# Mutating a nanobody against LptC

The target was the LPS export ABC transporter periplasmic protein LptC from a Moraxellaceae bacterium.

Target sequence: MDSRNILSVAGVLLVLGGVGYYWGLGHPQPLRTATEETRRPDYEAGNILFMESGKDGKLSRRLEAPSLRHFSSPDDQAEIDNPVMRLYADGREAWKLQAARGLSLQGSKEIRLEGGVIAERRDPEAVPLRFTTPSLTSWPDEERLQSTSGIHLVSPQGEISGQTLQASLRTSTVEINQNVTGTYAPARH

Starting nanobody, numbered sequentially: QVQLVESGGGLVQAGGSLKVSCAASGRTFSTYFIAWFRQAPGKEREFVSGIDTDGSTYYADSVKGRFTISRDNTKNTVSLQMDSLKPEDTAVYYCAAGLRLRTGSHLAVIILYWGQGTQVTVSS

Folding the sequences together gives this model.
């Protein structure tokens, strides 16, 4: 259960990393002078839509955001506002992930989601599940995710909280540590 | 920057045909994946068809066999020929330009530029 939730969040981070990677490596922009004035983006786009289909031709991922800004200086950074990611299984929405802000740093070596990260299971045939954390960091080259700012997982059966989460996509492992608490509310007959 | 302008929308009877076109200005049109999306009232914008820089074409299942996308890089235009139209095809059709990610999936795209849209109405 926990590893599938983390892998869903990783989908959004991979999209953000792909955008930063593209502009950093394969799509040069006109050089902007990093002069005496405030830092300005060398690229802006509105109404961003990312879509991906699976091998069966059905929609598998969709990411929307009102804006994206890219900065070539100092270290190839990208910002995406209010990203909303939807993950699909068999053409049906399975997960929704959102944050107030996404950042790609150092040419996408580090991806951050900030301002409140929420992941929700949206499959109507599955038990509802809501995962939240104030921030989440990914290192795509290491296939690793981390939060140190508090983790909260809520379902109809109870809640689990912890201070840190670490996940490895390479080994499919998830750890929630430090001050881990859980409650359980048994269903009535 | 790429500016996209759609044309060719209108009213047509079910079973009829319509061609919508997208013209671009600004940056080289030939360097982008170009797509058509559509949005019916109260629904999300959905993918209809796309054409990559190498001429490869992509279609949503709902339009395969009825719609044909084509690209003319010398005129900076992309056209969508829509045949055997159904009332369900009624929507605002948007031209879009973006980047295709080649990551082993069938289709993964990031749309960066949108046109203003053209209305297509199919009456029964």

Every structure and outcome here was predicted by computer, not measured in an assay.

## L112D

The starting design was the first baseline, and its CDR3 residue L112 rested against target Y43 and A45. Changing it to aspartate greatly weakened predicted binding. No reliable pose emerged, probably because a charged carboxylate suits this hydrophobic contact poorly.

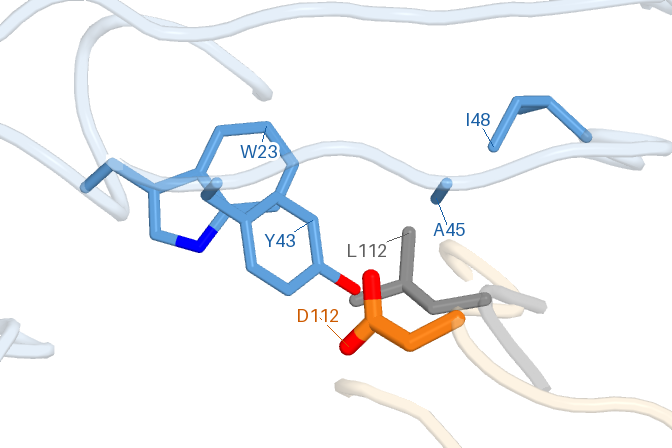
L112D laid onto the earlier pose, with the old side chain gray, the new one orange, and target W23, Y43, A45 and I48 blue. In every panel, a dashed line is a polar contact in that particular model; the discussion ignores those that don't recur across predictions.

## I111A

Binder I111 packed against L49, in a target strand, and their backbones were hydrogen-bonded. The alanine variant was a poorer predicted binder, with an uncertain placement. Alanine can make the same backbone bond, so lost side-chain packing is the likelier cause.

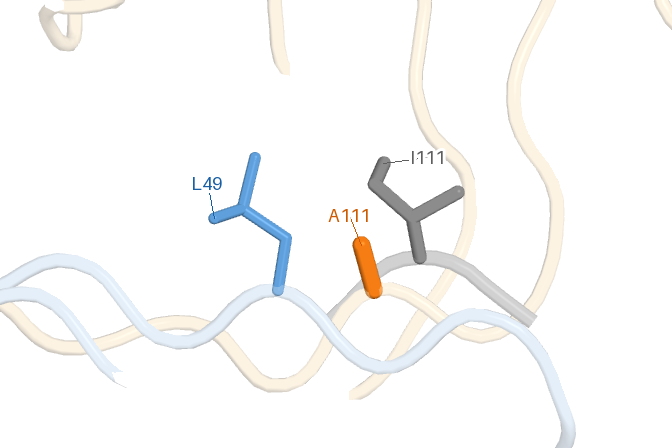
I111A beside target L49.

## A108P

Binder A108 lay against F50 and E52 of the same target strand. Proline brought a large predicted loss and left the pose unresolved. Its ring restricts the backbone and removes the amide hydrogen, which may have disrupted CDR3's pairing with the strand.

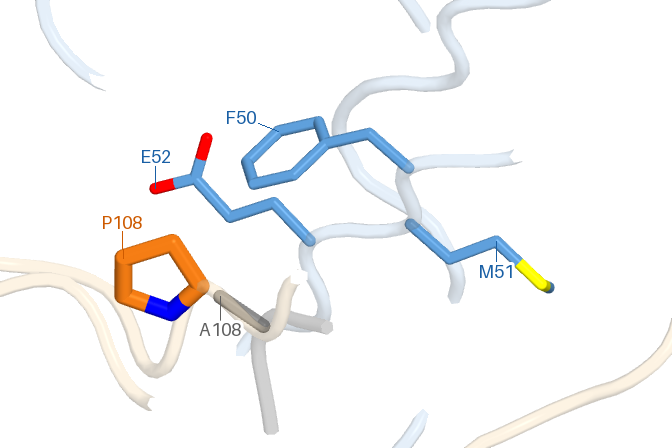
A108P with target F50, M51 and E52.

## L101R and I110G

In CDR3, L101 packed on target F50, while I110 only grazed target V19, I48, L49 and F50. Together, the two mutations weakened predicted binding. The complex could not be modelled reliably, and this variant alone could not show which mutation was responsible.

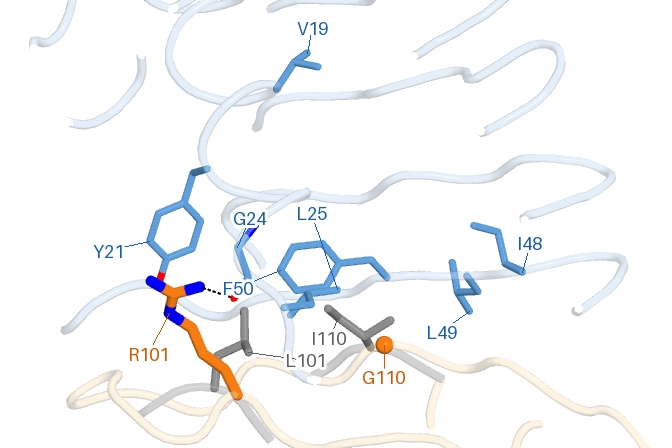
L101R and I110G among target residues including V19, Y21, I48, L49 and F50.

## I111T and Y113L

This variant made binder I111, the partner of target L49, a threonine, and replaced binder Y113, which brushed target Y43, with leucine. The modelled interface deteriorated sharply, leaving no dependable pose. A polar hydroxyl may sit badly against L49, but the two effects could not be separated.

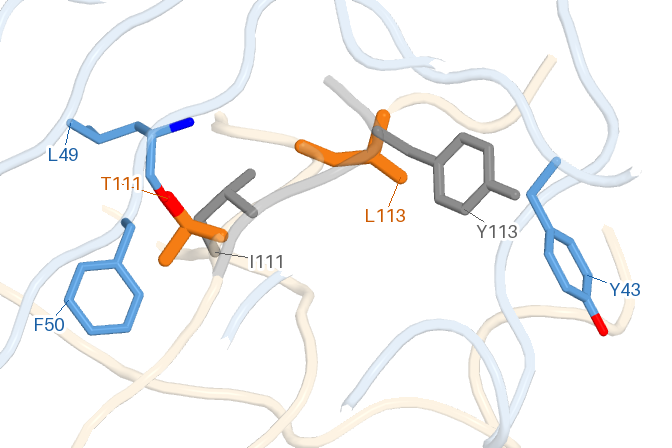
I111T and Y113L with target Y43, L49 and F50.

## Y32Q

Y32, in the binder's CDR1, had no consistent contact with the target. With glutamine there, predicted binding was weaker and the pose doubtful. The contacts do not explain this, though the ring might support the binder's own loops.

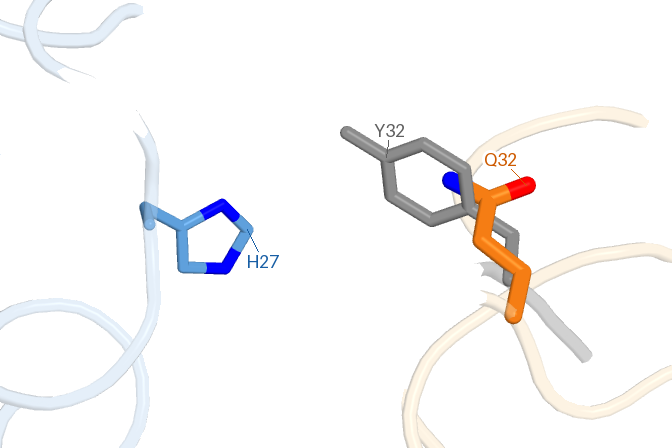
Y32Q near target H27.

## S105T

In CDR3, S105 touched and hydrogen-bonded to target E52. Threonine left predicted binding essentially unchanged and was not kept. It only skimmed E52, while binder L101 gained packing on target Y22. Either the serine's bond mattered little or the new contact offset its loss.

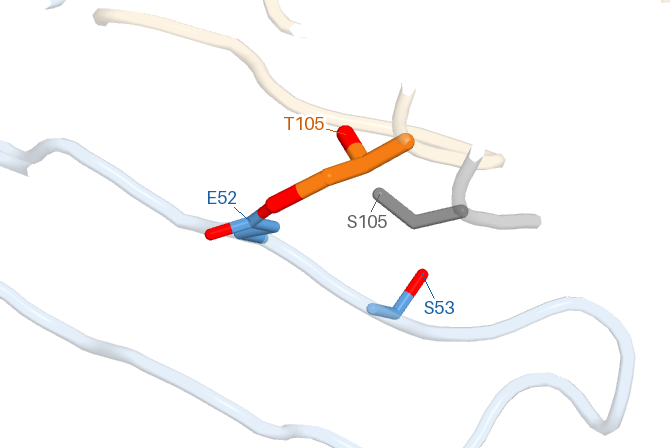
S105T with target E52 and S53.

## A108I

Isoleucine next replaced the small binder alanine lying against target F50 and E52. The modelled interface was about as good as before, so the baseline stayed. I108 kept both contacts, and binder L101 again reached target Y22. There was evidently room here, suggesting that proline's problem had been backbone geometry rather than size.

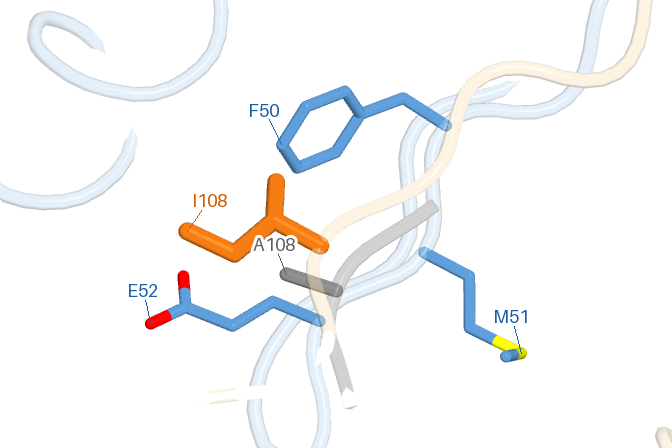
A108I with target F50, M51 and E52.

## V109Y

Binder V109 paired its backbone with target M51 and packed against it. Tyrosine made a far poorer predicted binder, for which no convincing pose was found. The large ring may not fit where the two backbones run so close.

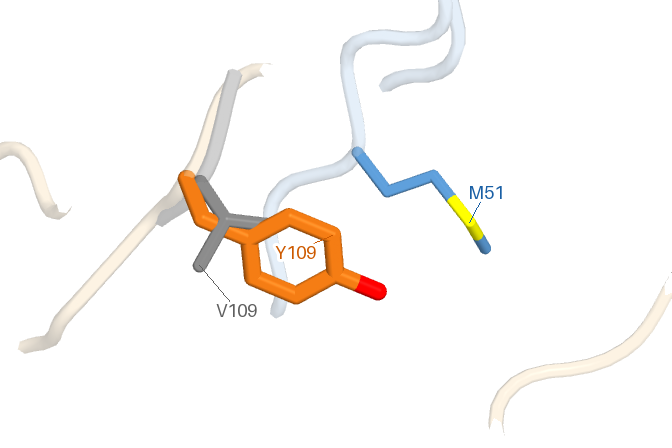
V109Y beside target M51.

## L112E

Glutamate was tried in place of binder L112, the residue against target Y43 and A45. The predicted loss was large, and the placement unreliable. A longer reach than aspartate's did not help, which points to charge or lost hydrophobic packing as the shared problem.

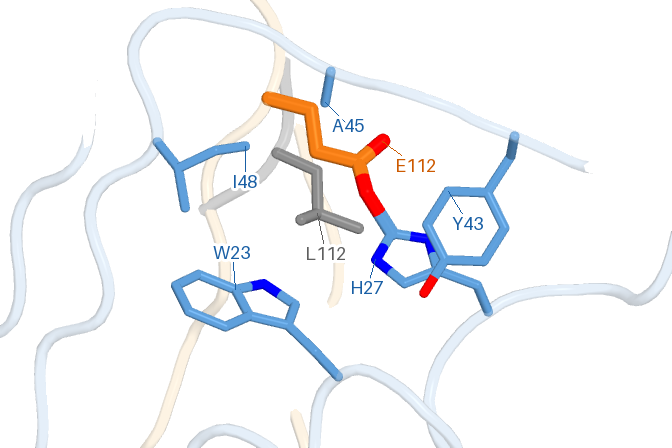
L112E with target W23, H27, Y43, A45 and I48.

## L101R

Binder L101, which packed on target F50, now became arginine on its own. The modelled interface improved, and this variant became the baseline. R101 lay against Y21, in a target helix, and neighbouring Y22, plausibly because arginine's long chain and flat, charged tip suit aromatic rings. The earlier paired loss therefore probably came from I110G, perhaps through a looser CDR3 backbone.

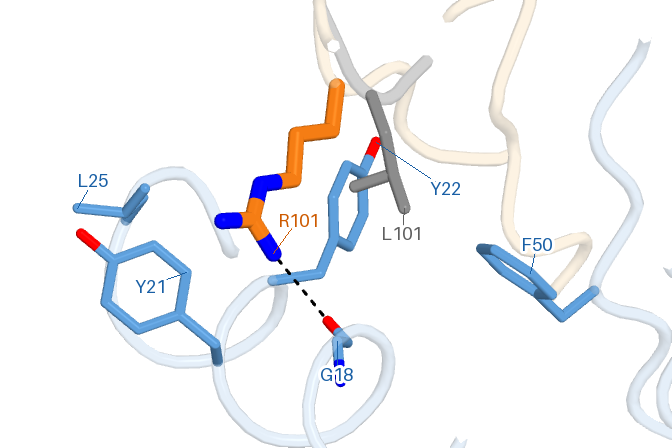
L101R with target G18, Y21, Y22, L25 and F50.

## I111V

On the new baseline, binder I111 was shortened by one carbon at its contact with target L49. This was predicted to weaken binding severely, and the pose became uncertain. Packing here seemed sensitive, although the contacts do not explain so large an effect from so small a change.

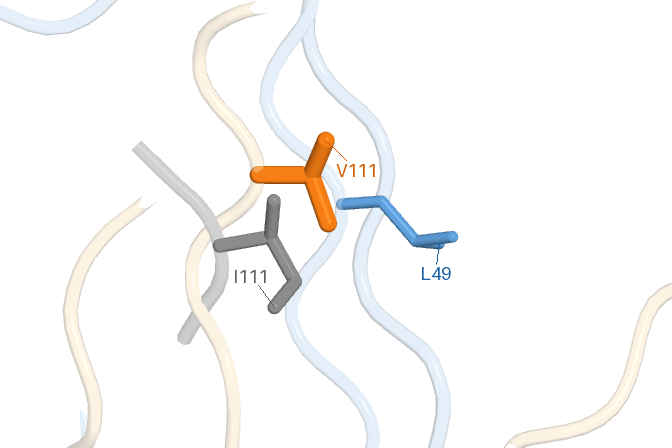
I111V beside target L49.

## L107F and I111V

Binder L107 hydrogen-bonded through its backbone to target S53. Its mutation to phenylalanine was combined with valine at binder position 111, opposite target L49. Predicted binding was stronger, and both mutations entered the baseline.

F107 kept the backbone pairing with S53 but lost the other hydrogen bond to it, while V111 retained the isoleucine's contacts. The pose shifted. In the binder framework, F47 gained packing and a backbone bond with target loop residue G57, and E44 came against target Y88. E44 also lost its salt bridge to target R86 and an unfavorable approach to target E64, and binder F37 left target L49.

Since I111V alone had been a predicted loss, F107 apparently made the difference, perhaps by favoring a pose in which valine sufficed. L107F was never tested alone.

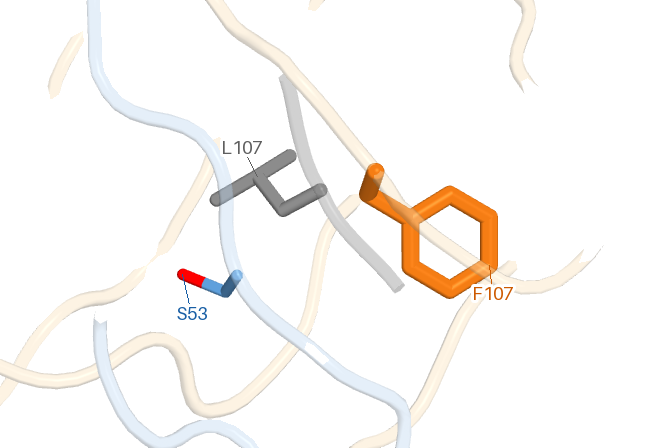
L107F beside target S53.

## R27T

The binder's R27, in CDR1, made no lasting target contact. Threonine made no appreciable difference to predicted binding and was not adopted. It too stayed clear of the target, consistent with a position outside the interface.

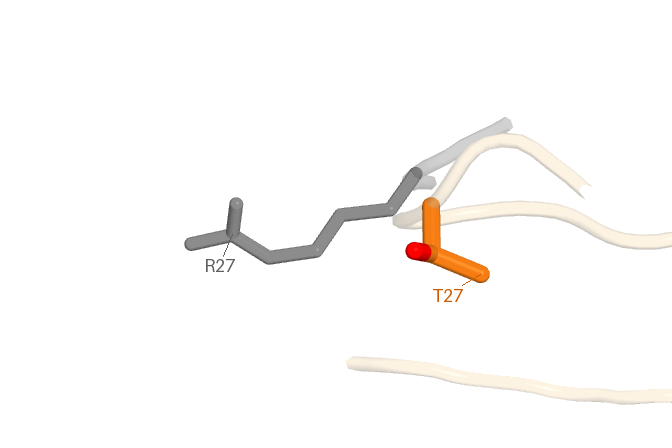
R27T, with the old binder laid onto the new pose and no target residue close enough to draw.

## T103I

In CDR3, T103 touched target E52 only lightly. Isoleucine caused a steep predicted loss, and the binder could no longer be placed with confidence. Swapping a hydroxyl for hydrocarbon beside a carboxylate may be costly, though so faint a contact makes this explanation tentative.

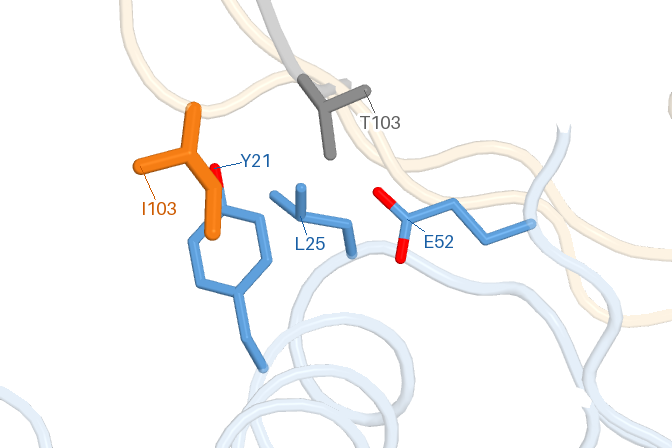
T103I laid onto the earlier pose, with target Y21, L25 and E52.

## G98M

G98, near the start of CDR3, had no regular target contact. With methionine, the modelled interface deteriorated. M98 made no steady contact either. Binder V109 gained packing on target M51, but binder F47 lost its contacts with target G57, and binder D61 lost a backbone bond to target K55. The added bulk may have reshaped CDR3 and displaced the framework.

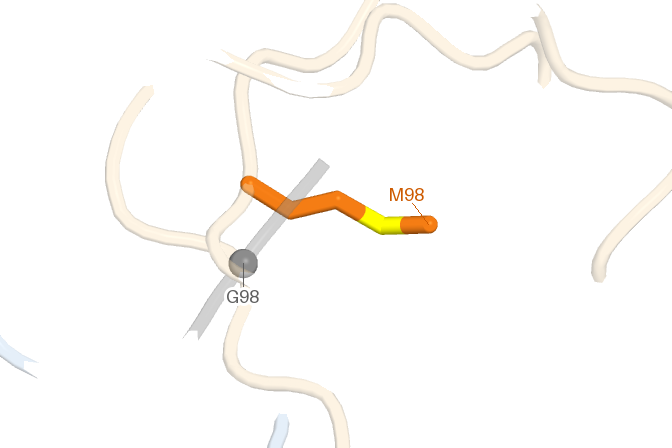
G98M, with no target residue close enough to draw.

## H106G

In the baseline, binder H106 lay against target E52 and S53. Removing its side chain was predicted to strengthen binding, and the mutation was kept. G106 only brushed target S53, G54 and K55, while binder T103 gained a hydrogen bond to target E52. Glycine may have eased CDR3's turn and let T103 approach.

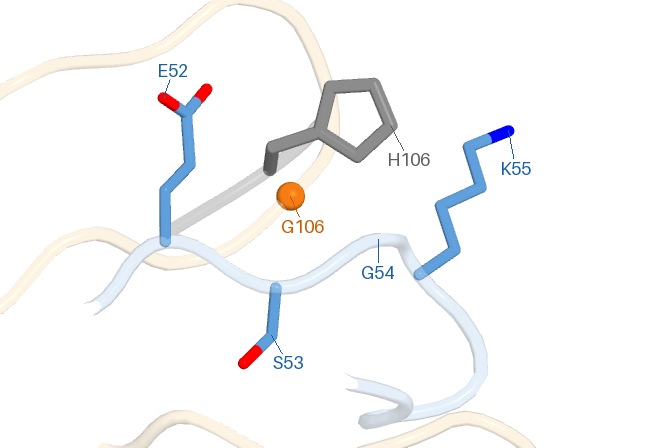
H106G with target E52, S53, G54 and K55.

## The final design

The best design carried L101R, H106G, L107F and I111V. It was a far better predicted binder than the start, although its modelled interface was only moderately confident.

Final sequence: QVQLVESGGGLVQAGGSLKVSCAASGRTFSTYFIAWFRQAPGKEREFVSGIDTDGSTYYADSVKGRFTISRDNTKNTVSLQMDSLKPEDTAVYYCAAGLRRRTGSGFAVIVLYWGQGTQVTVSS

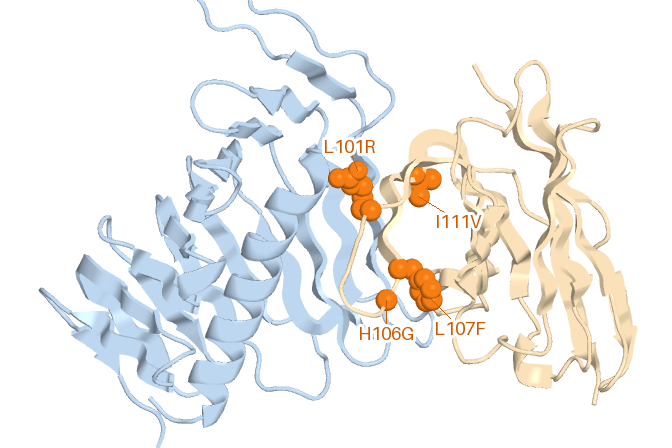
The final complex, with the target pale blue, the binder pale orange and the mutated side chains as orange spheres.

## What this target wants from a binder

The predictions favored a CDR3 running along the target's L49–S53 strand, with binder positions 107, 109 and 111 pairing their backbones with S53, M51 and L49. Phenylalanine suited 107, where it finally packed on target G54 and K55, and compact valine suited 109. Position 111 favored a branched hydrophobic residue, with valine tolerated only alongside F107. Position 108 accepted alanine or isoleucine.

Around this core, the models favored arginine at 101 near the target's aromatic residues (F50 in the final pose), threonine at 103 bonding to target E52, and glycine at 98 and 106. The framework contributed too: F37 and W114 packed on the target strand, E44 on target Y88, and F47 and D61 engaged target G57 and K55, respectively.

The predictions argued against acidic replacements for binder L112, proline at 108, tyrosine at 109, alanine at 111, isoleucine at 103, methionine at 98, glutamine at 32 and probably glycine at 110.